Engineer: The target is the bacterial cAMP receptor protein, with this sequence: MDKLAAVRETTFFRGLPDDQLAKLADLAVIKRYDKGETLFLADVPADGFYSPITGRVKVFRTSPAGKEQILHVFGPGEAVGEVPVFEGGTFPAQCEAVEPCEALFFARGGFRDILRDDPDLAMRMMAMLSQRLRILVNKIDDLSLKETPARVAAHLLLLRSSTDSDTFRLDLPKGQIALYLGTIQETLSRIFKRFTEEGLIDIKGREITILDMDRLRELADEGR

The starting minibinder is: SNDDEIYYELRLLIQLFKILGSRTGTEAFRFAMAFFSDSELRIVLSALERIRREHDFDDEDRDIAKQFKRIIEQILEEEERR

Folding the sequences together gives this model.
């Protein structure tokens, strides 16, 4: 019902701060579909993308023989059709509601305008798209996101390397750092708490002091 | 295939770079790549090298891919000094 809440629950936008979610909510339009109604047709210009709020939609192609080949079924919070929004072009397949559905719609032009006019949002979108790339790369590299404490340690050492001090400030809110590290804020907070309890760091708000550099470096290097 | 998906994501990143402009796009990409491990960065670098040979990318896209390569190479050089 509330557009802002629906936008926050969209997997593609999860973790964005409220002010940026509000800009996306202002752009978003709630559209309603009965069972069997078409959201978009194959091979037409992609005018925007959708994220179901309620109900499910199917994405499919029809064979030359007229048989439907379902590629995927999307539920609440799962963006569909977003690929052509960035790339420019046409929808590669058709999308249809399999039951009564409400969906957010994000018009392509307005979405691209928001990114152009808000560099901070655009930077966060770059990070989110890069994290999707990282997931694909991890499938090849055998390294995995299960090394989250090591990644947190490496991030702190990177921040420290830009200063002459073992005491420095976090460059982003915890929610954004968690996103970049492929985790959630709760997990990041637990790792910070563990590092504090183990005597690796001290934390006051966004201020970090490294207490045991050798142990922190050892932890960051465990993926090698 | 995983290669096709990686190229697809790189195409999206290139298009976002065009929207942001060179300065902001460079800062955004550098920040994002700083979270990647050395082995992850080398896989991305390999994929970027192949973009020069792809018919689907225009001259501007290839120039941006070259900028992405330079950024990654700088990050890898910094990691070697640690």

Analyst: None of these binders has been made or tested, so every structure and binding outcome is a prediction.

Engineer: For the first round, tell me whether Y8S improves the binder's affinity.

Analyst: No, predicted affinity is steady. Tyr8, in the binder's first helix, rests against the target's Val83, while the much shorter serine makes no lasting contact. That ring seems dispensable here, but with nothing gained, the starting design remains the parent sequence.

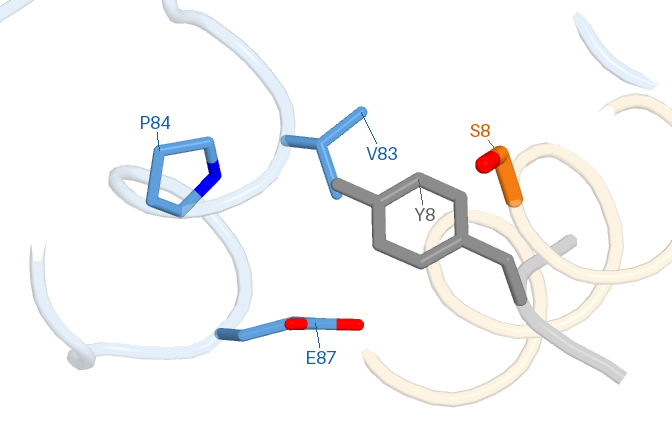
Y8S near the target's Val83, Pro84 and Glu87, with the old side chain gray, the new one orange and target residues blue. Each close-up shows one of several predicted models, with close polar atoms joined by dashes; only those that persist from model to model count as bonds in the text.

Engineer: True or false: with R11Q, L16V, F17M and I19S, the binder no longer binds as well as the parent sequence.

Analyst: True, it is predicted to bind far less well. In the parent's first helix, Arg11 forms a salt bridge with the target's Glu87, Leu16 lies against Met125 and Met126, Phe17 grazes Met126, and Ile19 meets Arg112, Leu115 and Arg116. Removing a charge and shrinking hydrophobic side chains could both hurt, but the variant has no reliable pose to examine.

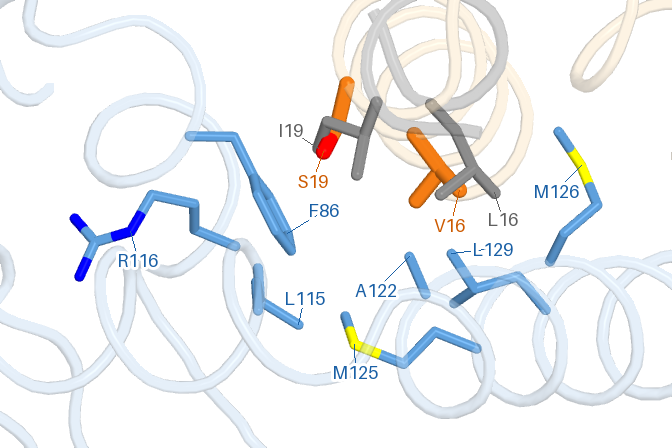
L16V and I19S, with target residues including Leu115, Arg116, Met125 and Met126.

Engineer: Is the I19V variant a weaker or stronger partner?

Analyst: Apparently neither, by prediction. Valine, one carbon shorter, keeps the contact with the target's Leu115 and gives up Arg112 and Arg116. This suggests that a modest hydrophobic side chain is enough here. The parent sequence keeps Ile19.

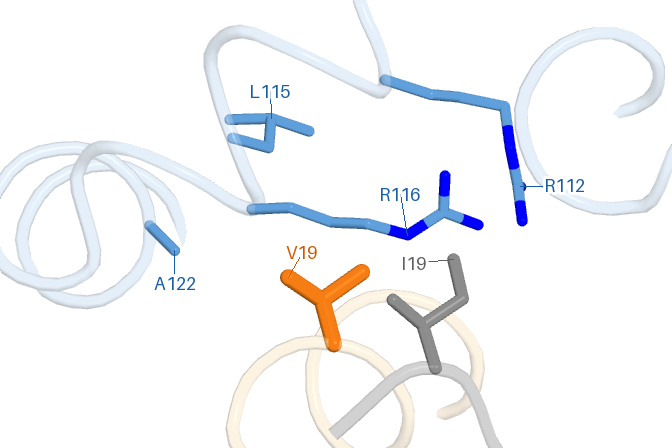
I19V beside the target's Arg112, Leu115, Arg116 and Ala122.

Engineer: Where does a variant with F35Y and V44R land relative to the parent sequence?

Analyst: Far below it in predicted binding. The parent's Phe35, in the second helix, leans on the target's His155 and Tyr180 and hydrogen-bonds to Arg134 through its backbone. Val44, in the third helix, touches the target's Leu133. A charged arginine may suit that leucine poorly, but the variant's placement is uncertain, and the tyrosine could also be responsible.

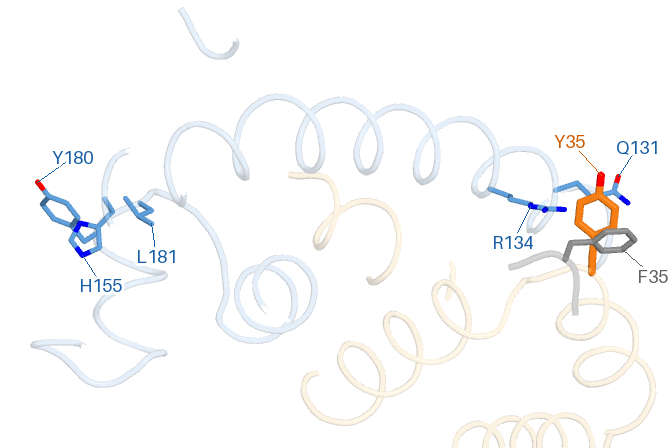
F35Y, with target residues including Arg134, His155 and Tyr180.

Engineer: Do I19E and G25W together improve affinity?

Analyst: No, predicted affinity drops sharply. Glutamate puts a charge where the binder's Ile19 meets the target's hydrophobic Leu115, although it might also pair with the nearby arginines. Tryptophan adds great bulk in the second helix, where Gly25 only skims the target's Met126. No dependable pose emerges to separate these effects.

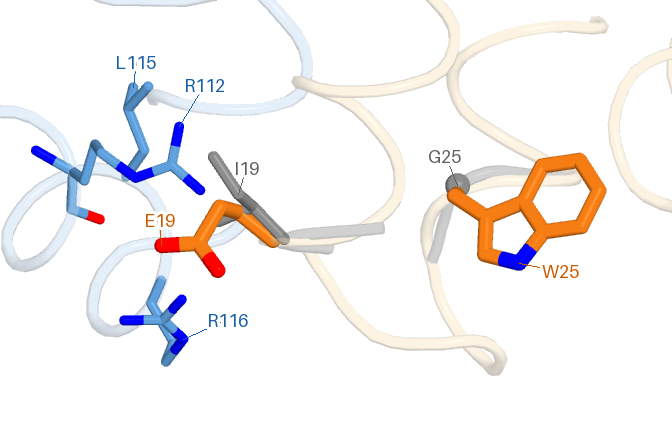
I19E and G25W laid onto the parent's pose, with the target's Arg112, Leu115 and Arg116.

Engineer: True or false: L13Y, F35L, S39N and E40K together weaken binding.

Analyst: True, the modelled binding is weaker. Tyr13 keeps leucine's contacts with the target's Met126 and Leu129 and adds a hydrogen bond to Ser130. However, Leu35 loses the ring's contacts, Asn39 loses serine's hydrogen bond to the target's Asp141, and Lys40 gives up glutamate's salt bridges to Arg134 and Arg151. The binder also shifts, and the losses presumably outweigh the gains.

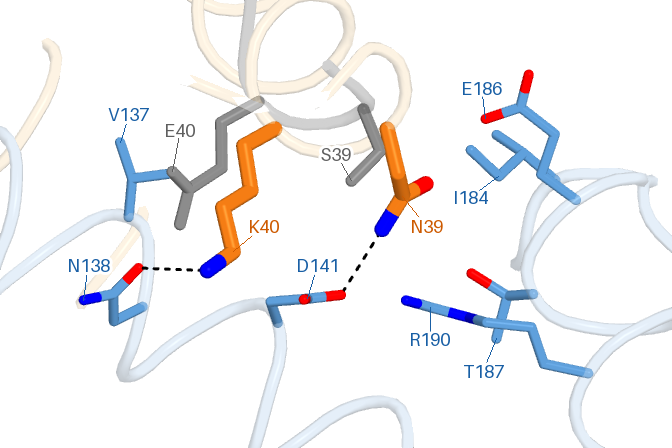
E40K and S39N, with target residues including Val137, Asn138, Asp141 and Arg190.

Engineer: Does F36E make a weaker or stronger partner?

Analyst: Weaker, the prediction suggests. Phe36, in the loop after the binder's second helix, sits against the target's Ser130 and Arg134. Glutamate forms a salt bridge with Arg134 but loses Ser130, and the neighbouring Phe35 comes away from the target's His155 and Tyr180. An exposed charge pair seems a poor trade for the ring's broad packing.

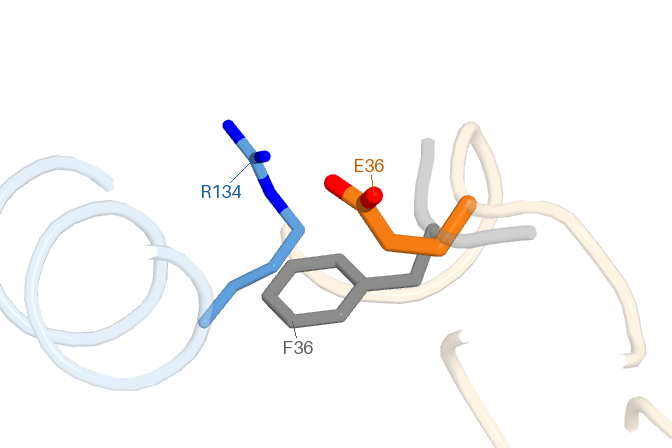
F36E beside the target's Arg134, with the old binder laid onto the new pose.

Engineer: Where does the combination of E5L, L16V, F17N and F29V land?

Analyst: Below the parent sequence in predicted binding. Leu5 touches the target's Leu136 as glutamate does, and binder positions 17 and 29 still only brush Met126. Val16 keeps Met126 but trades Met125 for Phe86, while Glu40 loses its bridge to the target's Arg151. The shorter valine may fill its hydrophobic patch less well, though it is not tested alone.

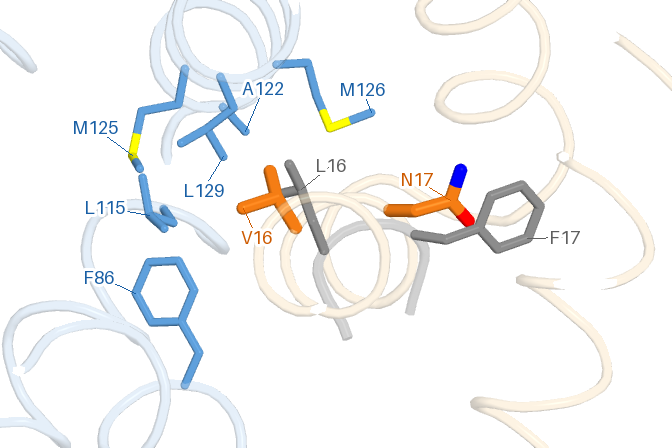
L16V and F17N, with target residues including Phe86, Met125 and Met126.

Engineer: Tell me whether R11N, F31M, S39N and E40F improve affinity.

Analyst: No, computed affinity falls. The replacements remove the charges that pair binder Arg11 with target Glu87, and binder Glu40 with target Arg134 and Arg151. They also alter Ser39, which bonds to the target's Asp141, and Phe31, which rests on Leu172 and Tyr180. The resulting pose is too uncertain to show which change matters.

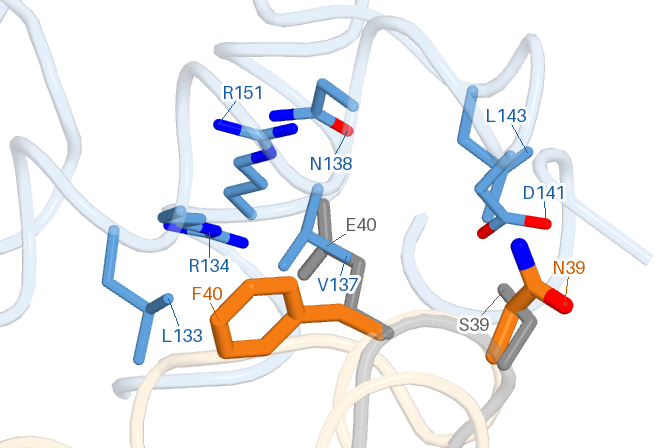
E40F and S39N laid onto the parent's pose, with target residues including Arg134, Asn138, Asp141 and Arg151.

Engineer: True or false: with A32N, the binder no longer binds as well as the parent sequence.

Analyst: False; it is now predicted to bind better. Ala32, in the second helix, hardly reaches the target's Met126, Ala127 and Ser130, whereas asparagine settles against the last two. The binder's Leu20 also gains Met126, though Phe35 leaves Tyr180. The longer side chain probably fills a gap beside those small target residues. This variant becomes the parent sequence.

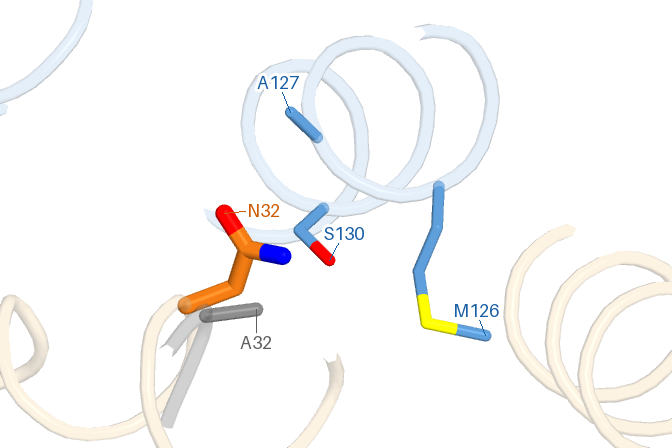
A32N beside the target's Met126, Ala127 and Ser130.

Engineer: Is a variant with I6V, S39R, E40Q and V44L a weaker or stronger partner?

Analyst: Stronger, as modelled. In the binder's third helix, Arg39 turns serine's hydrogen bond with the target's Asp141 into a salt bridge, hydrogen-bonds to Thr187 and reaches Glu186, despite approaching the positive Arg190. Gln40 loses glutamate's salt bridges but keeps the hydrogen bond to the target's Asn138. Leu44 extends from Leu133 to Val137, while Val6 holds Leu133 and Leu136 but releases Val137 and Ile140. The added reach at 39 and 44 may explain the gain, but the replacements share the credit, and all enter the parent sequence.

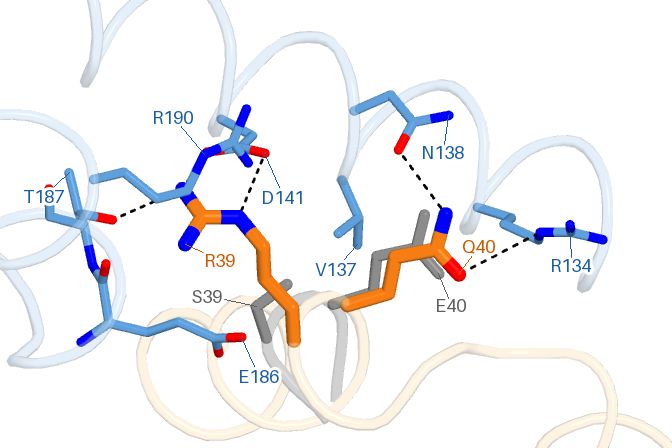
E40Q and S39R, with the old binder laid onto the new pose and target residues including Asn138, Asp141, Glu186 and Thr187.

Engineer: Where do R11K, L12M, L20F and L44G put the design?

Analyst: Below the parent sequence, by prediction. Lys11 touches the target's Glu87 without arginine's salt bridge. Met12 keeps leucine's partners, including Phe86 and Leu129, but Phe20 loses the target's Pro119. Gly44 has no side chain to cover Leu133 and scarcely meets Val137. The lost bridge and thinner hydrophobic packing are both plausible causes.

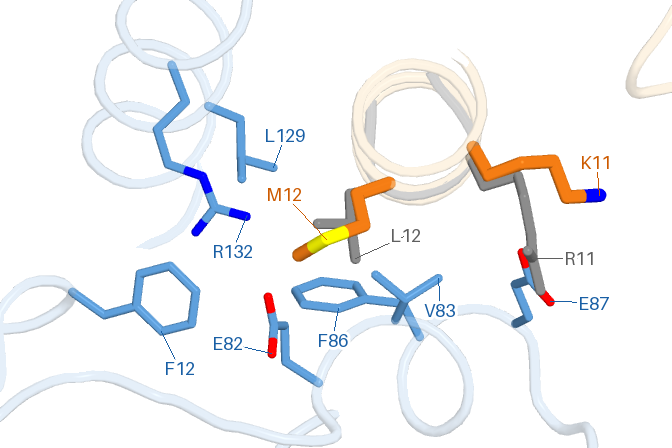
L12M and R11K, with target residues including Val83, Phe86, Glu87 and Leu129.

Engineer: Do Y8H and E9V improve affinity?

Analyst: Yes, predicted affinity improves. His8 keeps tyrosine's contact with the target's Val83 and adds a hydrogen bond to Glu82. Val9 gives up glutamate's salt bridge with Arg132 and nestles against the target's Leu129 and Leu133. Each appears well matched to its neighbours, though either could supply the gain. Both join the parent sequence.

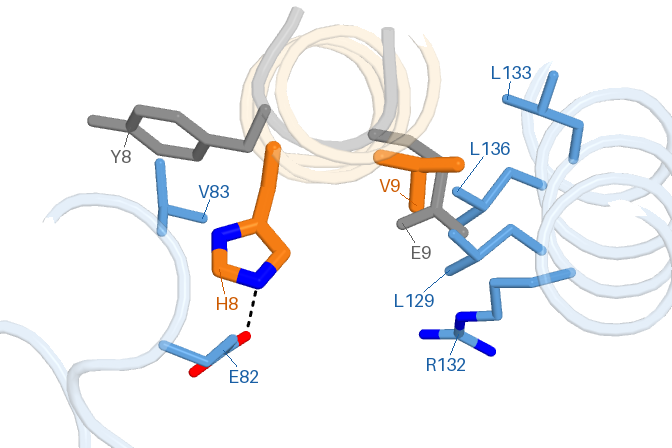
E9V and Y8H, with target residues including Glu82, Val83, Leu129, Arg132 and Leu133.

Engineer: True or false: N2I with A28T binds less well than the parent sequence.

Analyst: False; it is expected to bind about as well. Asn2 touches the target's Ile140, and isoleucine adds Leu136, Lys139 and Leu143. Thr28 presses on Met123 and Met126, where alanine only grazes Met126. The contacts don't explain why this extra packing brings no benefit, and neither replacement is kept.

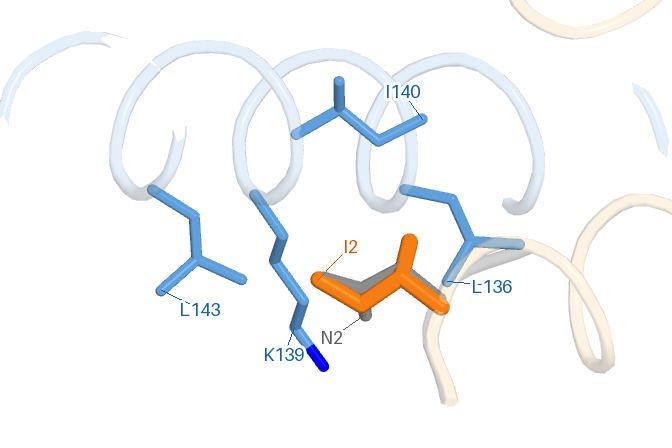
N2I beside the target's Leu136, Lys139, Ile140 and Leu143.

Engineer: Do H8D, Q40E, R42K and H55Q make a weaker or stronger partner?

Analyst: Much weaker, according to the prediction. Asp8 leaves the target's Glu82 and Val83 for a salt bridge with Arg61. Glu40 regains its bridge to Arg134 but loses the hydrogen bond to Asn138. Binder position 42 stays marginal, and 55 still has no stable contact. The binder shifts, and its Glu5 and Val6 leave the target's Leu136. Repulsion between Asp8 and Glu82 might contribute, but that replacement is not isolated.

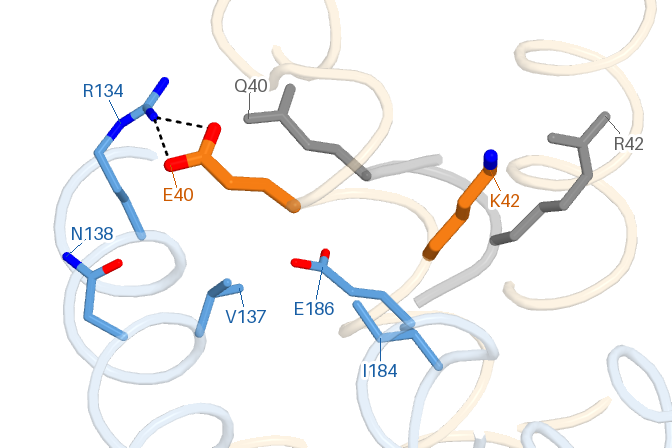
Q40E and R42K, with the target's Arg134, Val137, Asn138, Ile184 and Glu186.

Engineer: Which design is best overall?

Analyst: The one carrying I6V, Y8H, E9V, A32N, S39R, E40Q and V44L. Its predicted binding is far better than the starting design's, and its interface is modelled with confidence.

Its sequence is: SNDDEVYHVLRLLIQLFKILGSRTGTEAFRFNMAFFSDRQLRILLSALERIRREHDFDDEDRDIAKQFKRIIEQILEEEERR

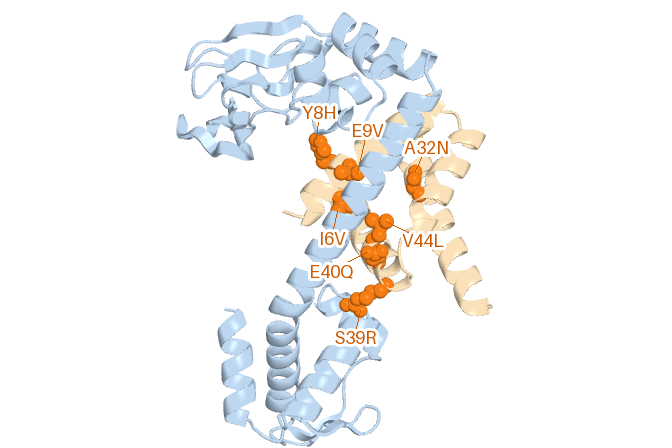
The whole final complex, with the target pale blue, the binder pale orange and side chains that differ from the start as orange spheres.

Engineer: What does this target want from a binder?

Analyst: The predictions favor hydrophobic side chains along the target's helical stretch from Leu115 to Ile140. Binder positions 6, 9, 12, 13, 16, 19 and 20 supply them from the first helix, joined by Phe36, Ile43 and Leu44. At 19, valine serves about as well as isoleucine.

Around that core, they favor polar residues matched to their surroundings. Asparagine at 32, against the target's Ala127 and Ser130, is the only gain traced to a single replacement. The best design also pairs His8 with the target's Glu82, Arg11 with Glu87, Arg39 with Asp141 and Glu186, and Gln40 with Asn138, though their separate contributions are unresolved.

The predictions argue against trading Phe36 for glutamate. Less certainly, because these changes come in groups, they disfavor shortening Leu16, replacing Arg11, or placing aspartate at 8, serine or glutamate at 19, or glycine or arginine at 44. A new salt bridge or extra packing is no guarantee of better predicted binding, so judge each by what it displaces.